How does a binder grip a surface where exposed strand backbone and greasy side chains lie next to charged loops? Covering the greasy parts releases water, but any polar group buried along with them needs a new partner. This is the problem posed by SsgA, a Streptomyces sporulation and cell division protein, and the binder here is a nanobody. All structures and outcomes below are computed rather than measured, so real binding may differ.

Target sequence: MTEPPDVEALRVPTTAFVMLARDDGAMVAAELVYRPQDCLAVGVALLGPGGTKVVWTFAWELLARGLMGPAGDGDIIVRPAPGPVAGVEVALVAPSVAALRLPACDVATIVRRIRARDGVDEHRIAPALDRELAAITNSV

Starting nanobody: QLQLVESGGGLVQAGGSMRLSCAASGSTTGYTMGWHRQAPGKQRELVAAIRKSIIIQDDSVKGRFTISRDNTKNTVYLQMNSLKVEDTAVYYCARLTDPLSPPAYWGQGTQVTVSS

Folding the sequences together gives this model.
């Protein structure tokens, strides 16, 4: 009986300031979600008007780069956003004007947790190789 | 003049799968393309939208529905898996300027009916 990998999604509760074309914008409840099964992507789940929940899914490395300076892929731009509390803006490229502002601390939290998970997997492979080499060369 | 034609709808039992297609009469390259649905007595709502790298979708369908596009055929697809009775609706293809605003171009719609 083969079990699937017991790897759980990383979730960071947050709030987002959502900017749309003609509106002043609104603060909404949000959650940053990373799933190892979709390992290149991060989701920003937003509680929208009328109780609907909408998820923006894009490359997580854009969040990592966007903490330090403008980063984009021709579809979205992620960049530091100044204010009383440091933020990160995720904006769609024109003609769209939709954008999200997320607290930088929450973005940093999920980016740090994603990076820590990848490093742990590398250590499992390396120790097994080291044991095999030791067995071949060192038989006291 | 852009025209959008949906196909692939029909009757399916709960737990089943179905793939919708949307053929566009002109180029969709560079535009946000999307699917909306309208269940009886409800507002038309976004199901999923796709640009180059970003996907925006209703949370209720995440993990079950996959939007994709083939720009060489000017076609957008919606793969629907693990269908539920509440997915019953008329599904519309759309070209959007902003995924959170009403689209400028709609298709005529295709009926999807999920039976228990």
């Amino acid at each position: 009986m083969t079990e699937p990998p017991d790897v759980e999604a990383l979730r960071v509760p947050t709030t987002a300031f959502v900017m749309l074309a003609r509106d002043d914008g609104a603060m909404v409840a949000a959650e940053l979600v990373y799933r190892p099964q979709d390992c290149l992507a991060v989701g920003v789940a937003l509680l929208g008007p009328g109780g609907t929940k909408v998820v923006w899914t894009f490359a997580w490395e854009l969040l990592a780069r966007g903490l330090m300076g403008p980063a984009g892929d021709g579809d979205i731009i992620v960049r530091p956003a100044p204010g009383p509390v440091a933020g990160v803006e995720v904006a769609l490229v024109a003609p769209s004007v939709a954008a999200l502002r997320l607290p930088a601390c929450d973005v940093a939290t999920i980016v740090r947790r994603i990076r820590a998970r990848d490093g742990v997997d590398e250590h499992r492979i390396a120790p097994a190789l080291d044991r095999e080499l030791a067995a071949i060369t060192n038989s006291v | 003049q852009l025209q959008l034609v949906e196909s692939g709808g029909g009757l399916v039992q709960a737990g089943g799968s179905m793939r919708l297609s949307c053929a566009a009469s002109g180029s969709t390259t560079g535009y946000t393309m999307g699917w909306h649905r309208q269940a009886p007595g409800k507002q038309r709502e976004l199901v999923a939208a796709i640009r180059k790298s970003i996907i925006i979708q209703d949370d209720s369908v995440k993990g079950r529905f996959t939007i994709s596009r083939d720009n060489t055929k000017n076609t957008v697809y919606l793969q629907m898996n693990s269908l539920k009775v509440e997915d019953t609706a008329v599904y519309y293809c759309a070209r959007l300027t902003d995924p959170l605003s009403p689209p400028a171009y709609w298709g005529q719609g295709t009926q999807v009916t999920v039976s228990s």

Numbering runs sequentially along each chain, without an antibody scheme. At the start, binder Ile55 and Gln57 in CDR2 and framework Asp59 pair backbone to backbone with a target strand, while CDR3 rests against target Leu20 and Leu92. Each trial alters the running best and is compared with it.

What happens when CDR2 takes the substitutions I55Y and D58E? Predicted affinity is lower, and the starting design stays. Binder Ile55 hydrogen bonds through its backbone to target Thr57, while Asp58 only grazes target Lys53. Tyrosine could in principle keep that bond, but the variant cannot be placed reliably on the target, so the cause remains open.

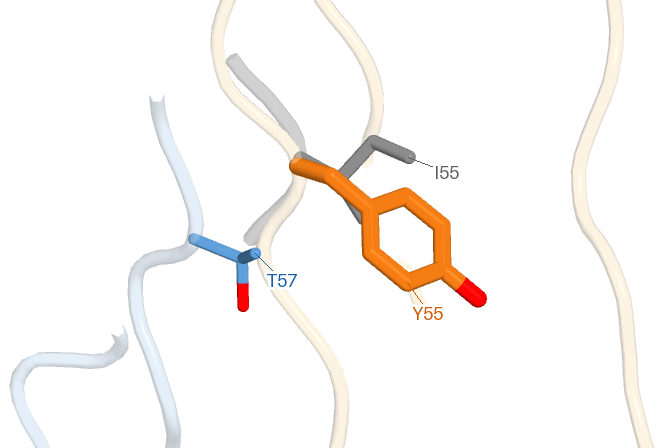
I55Y is shown by target Thr57, with the old side chain gray, the new one orange and the target blue. Throughout, dashed lines are the polar contacts of just the one model drawn; the text goes by what most predictions agree on, which may be fewer bonds.

How does the nanobody fare with I54V in CDR2 and P99A in CDR3? It is predicted to bind worse. Binder Ile54 sits in a hydrophobic cluster of target Trp56, Phe58, Ile76 and Leu92, and binder Pro99 also leans on that leucine. Both substitutions remove carbon and plausibly loosen the packing, although the variant's position is uncertain.

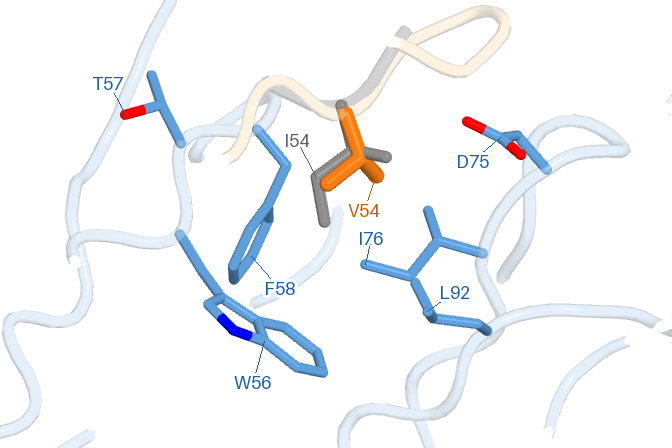
I54V is shown among target Trp56, Phe58, Ile76 and Leu92.

What about K52G in CDR2 with T97L in CDR3? Computed binding goes up sharply, and this becomes the running best. Binder Gly52 gives up lysine's packing and backbone hydrogen bond with target Asp75, and binder Ile54 loses its bond there too. In exchange, binder Leu97 pairs with the backbone of target Val97, where threonine only brushed target Pro95 and Ser96, and binder Arg51 settles against target Val93. Glycine's flexibility may help the loops adjust, but the two substitutions cannot be credited separately.

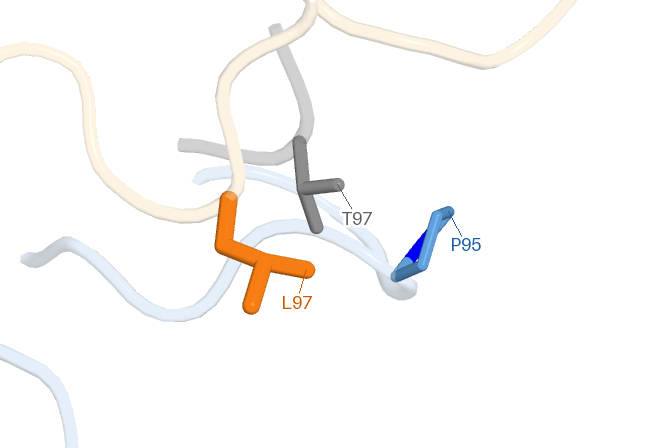
T97L is shown beside target Pro95.

Where do R51Y and D58H in CDR2, together with L97Q, lead? The result is a far poorer predicted binder, with no dependable placement. In the running best, binder Arg51 forms a salt bridge with target Asp75 and hydrogen bonds to the target backbone at Val93 and Ala94. Tyrosine has neither that charge nor as many hydrogen bond donors, a likely cost, though the other substitutions may contribute.

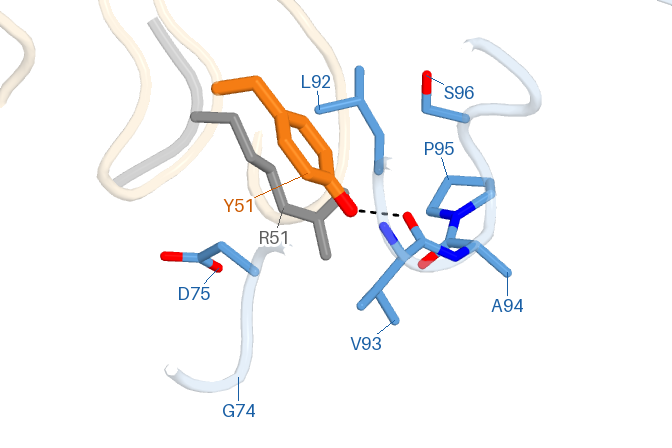
R51Y is shown with target Asp75, Val93 and Ala94.

How does the site respond to I55Q and Q57W in CDR2, plus S101F in CDR3? Predicted affinity is much lower. Binder Ile55 and Gln57 pair with target Thr57 and Val55, whereas binder Ser101 has no lasting contact. No trustworthy complex emerges, but losing a strand-favoring isoleucine and adding a bulky indole could disturb the pairing.

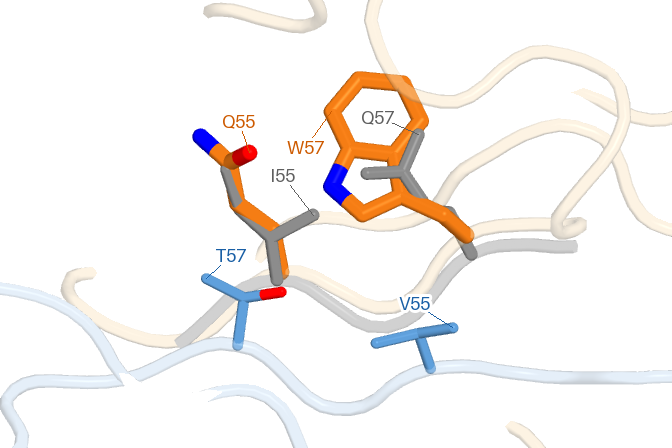
Q57W and I55Q are shown opposite target Val55 and Thr57.

What follows from I54L and D58N, both in CDR2? The pair is computed to be favorable and is carried forward. Binder Leu54 meets the same hydrophobic cluster as isoleucine, perhaps fitting better with its branch one carbon farther out. Binder Asn58 sheds a negative charge and stays peripheral. Elsewhere, binder Pro99 reaches target Trp56 and binder Leu97 gains a backbone hydrogen bond to target Ser96, while framework packing against target Val55 and a bond to target Asp75 disappear.

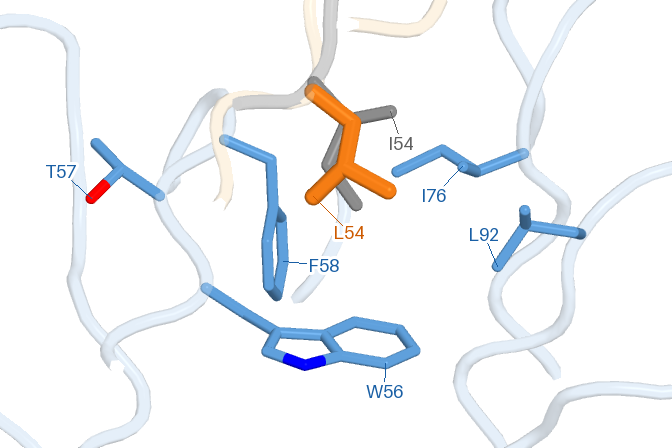
I54L is shown within reach of target Trp56, Phe58, Ile76 and Leu92.

What if CDR2 receives two rings, through R51W and I55H? Computed binding goes down. Binder His55 preserves the backbone pairing with target Thr57. Binder Trp51 lies against target Asp75 and Leu92 and bonds to the aspartate's backbone, but arginine's salt bridge and its bond to target Val93 are gone. This suggests that aromatic packing does not make up for the lost charge pair.

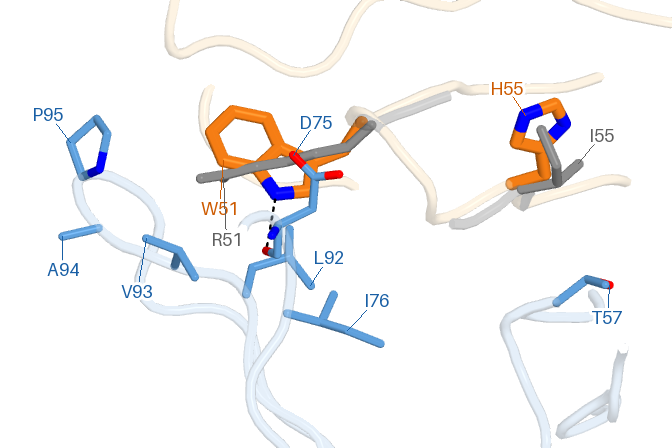
R51W and I55H are shown with target Thr57, Asp75 and Leu92.

What is the effect of T32V in CDR1 with S101A and A104D in CDR3? Predicted affinity is higher, and all three join the running best. Binder Val32 replaces a hydroxyl with a methyl and skims target Leu92, as threonine did, and now Ser96 as well. Neither Ala101 nor Asp104 of the binder holds a steady contact. Such faint contacts do not explain the gain.

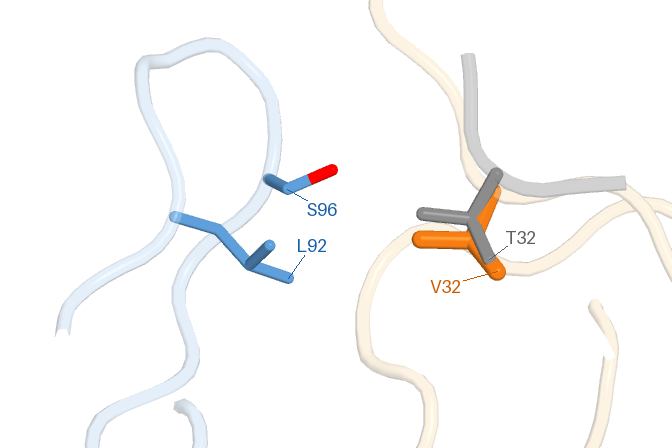
T32V is shown near target Leu92 and Ser96.

How do L97Q and P99V in CDR3 compare? This variant is predicted to bind worse. Binder Leu97 lies on target Pro95 and Ser96 and makes a backbone hydrogen bond to the serine, which glutamine hardly reaches. Binder Val99 keeps proline's contacts with target Trp56 and Leu92 but loses Ala98. The loop probably benefits from leucine's nonpolar surface, proline's rigid ring, or both.

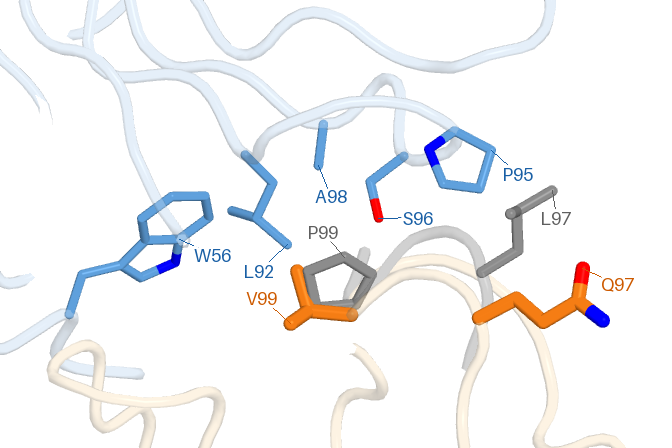
P99V and L97Q are shown with target Trp56, Leu92, Pro95, Ser96 and Ala98.

And G30D in CDR1, combined with L97S and P99I? These are computed to be strongly unfavorable. Binder Gly30 had a backbone hydrogen bond to target Ser96, and now neither Asp30 nor Ser97 of the binder stays in touch with the target. Binder Ile99 loses target Trp56. Even the salt bridge from binder Asp59 to target Lys53 breaks, suggesting a shift across the interface.

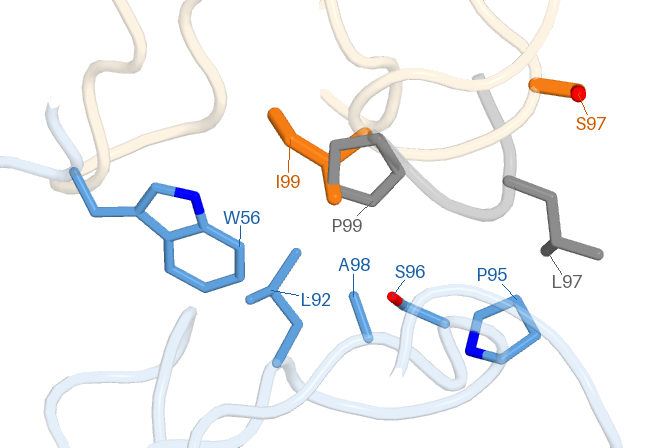
P99I and L97S are shown alongside target Trp56, Leu92, Pro95, Ser96 and Ala98.

What comes of R51Q together with L54I, which restores the starting isoleucine? Computed binding goes down steeply. Binder Gln51 still touches target Asp75 and bonds to target Ser96, but it loses the salt bridge and the bond to target Val93. Binder Ile54 keeps leucine's neighbors. The missing charge is the more visible explanation, although a subtler change of fit may add to it.

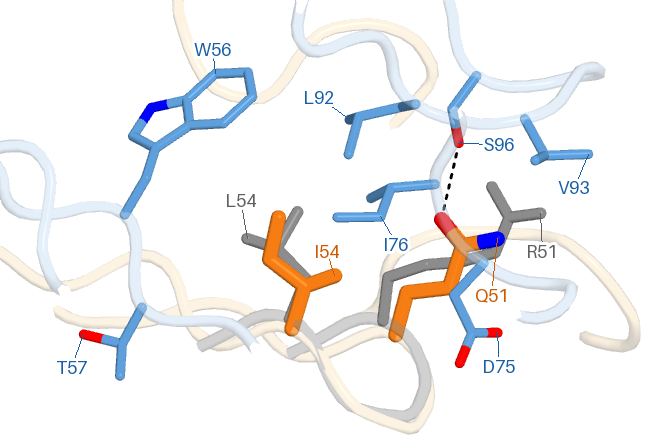
L54I and R51Q are shown with target Trp56, Asp75, Ile76, Leu92 and Val93.

How does CDR2 take S53Q and I56Y? The design is predicted to bind much worse, and its docking is unresolved. Binder Ser53 had offered a hydrogen bond to target Asp73, and binder Ile56 had rested on target Trp56. Both replacements are larger, so crowding is a reasonable guess.

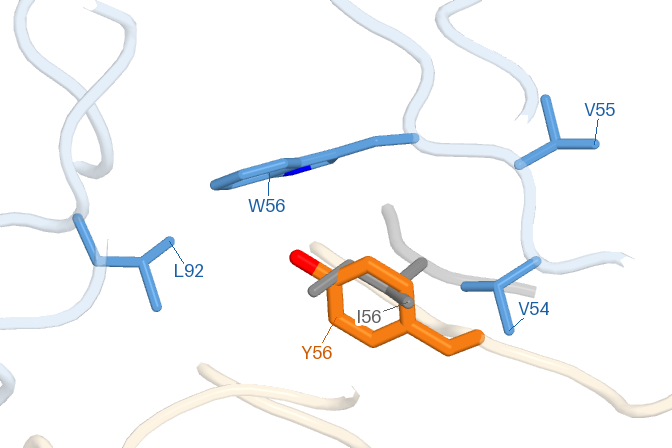
I56Y is shown next to target Val54, Val55, Trp56 and Leu92.

What does a trial of R51Q, G52K and Q57Y, all in CDR2, give? Predicted affinity is far lower. Binder Arg51 had been paired with target Asp75, which binder Gly52 scarcely touched, and binder Gln57 with the backbone of target Val55. Moving the positive charge one position along appears not to rescue this combination, though the complex is too uncertain to show why.

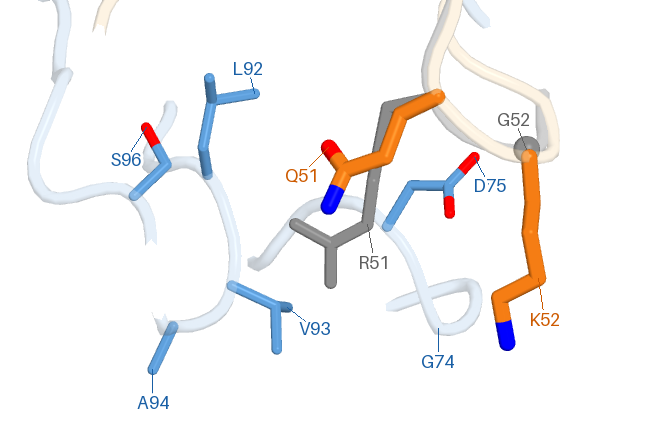
R51Q and G52K are shown near target Gly74, Asp75 and Val93.

What happens with R51W, S53N and I56W in the same loop? This is a much poorer predicted binder, without a well-defined orientation. The substitutions remove the charge facing target Asp75, lengthen the partner of target Asp73 and put a large ring where isoleucine met target Trp56. Any of these could be responsible.

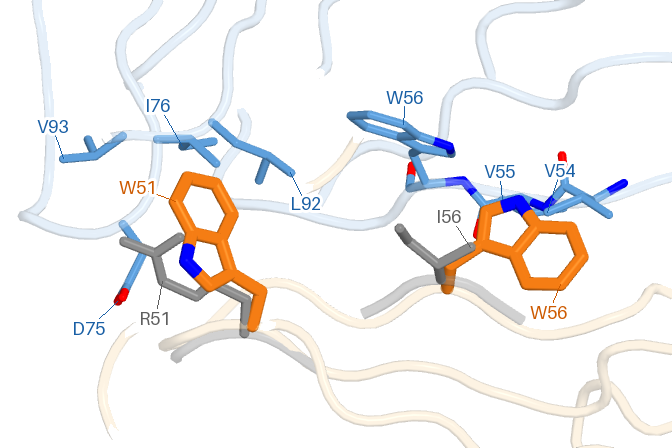
R51W and I56W, laid onto the earlier design's pose, are shown with target Trp56, Asp75 and Leu92.

How does the design respond to R51Q, N58D and L97R? Computed binding goes down, and the running best stands. Binder Gln51 makes only glancing contact around target Asp75, binder Arg97 loses leucine's hold on target Pro95 and Ser96, and binder Asp58 remains marginal. The salt bridge to target Lys53 and a bond to target Ala21 also vanish, so the cost is probably spread over several positions.

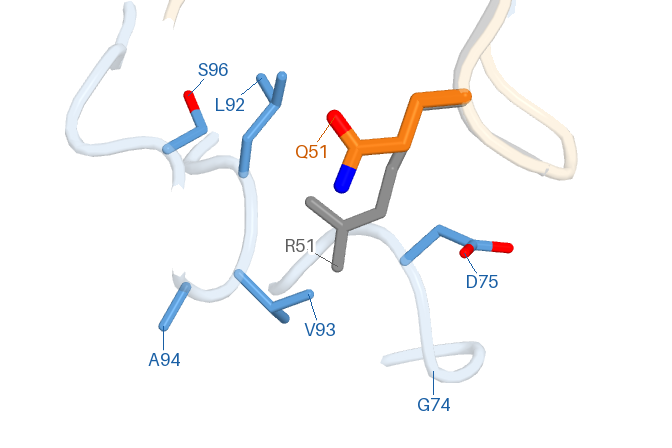
R51Q is shown facing target Asp75, Leu92, Val93 and Ser96.

The best design overall carries T32V, K52G, I54L, D58N, T97L, S101A and A104D, and its predicted affinity is far higher than that of the start.

Final nanobody: QLQLVESGGGLVQAGGSMRLSCAASGSTTGYVMGWHRQAPGKQRELVAAIRGSLIIQNDSVKGRFTISRDNTKNTVYLQMNSLKVEDTAVYYCARLLDPLAPPDYWGQGTQVTVSS

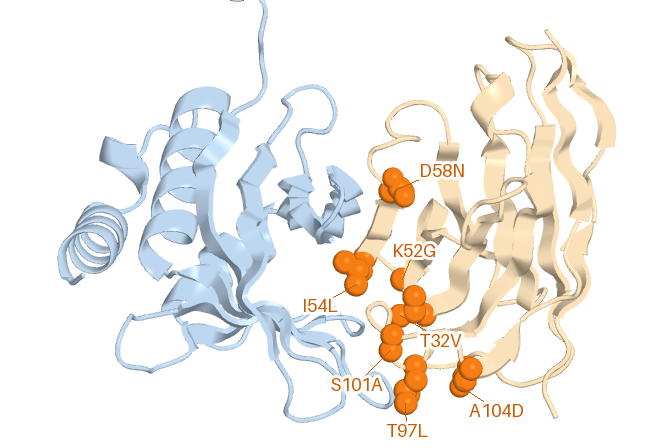
The whole final complex is shown with the target pale blue, the binder pale orange and side chains that differ from the start as orange spheres.

So what does this target want? The predictions favor a binder strand whose positions 55, 57 and 59 pair with the backbone of target Thr57, Val55 and Lys53. Beside it they favor medium-sized aliphatic side chains, with binder Leu54 in the hydrophobic cluster and Ile56 on target Trp56. Polar partners surround this core: binder Arg51 for target Asp75, binder Ser53 for target Asp73, and binder Asp59 for target Lys53. The favored design has glycine at binder positions 30 and 52, and its CDR3 lays nonpolar Leu97, Pro99 and Leu100 over target Pro95, Leu92 and Leu20, respectively.

The predictions disfavor variants that replace binder Arg51, put aromatic rings at positions 55 to 57, exchange Pro99 or make position 97 polar. Because every trial combines substitutions, these preferences are inferred from recurring patterns and from contacts, and none is isolated.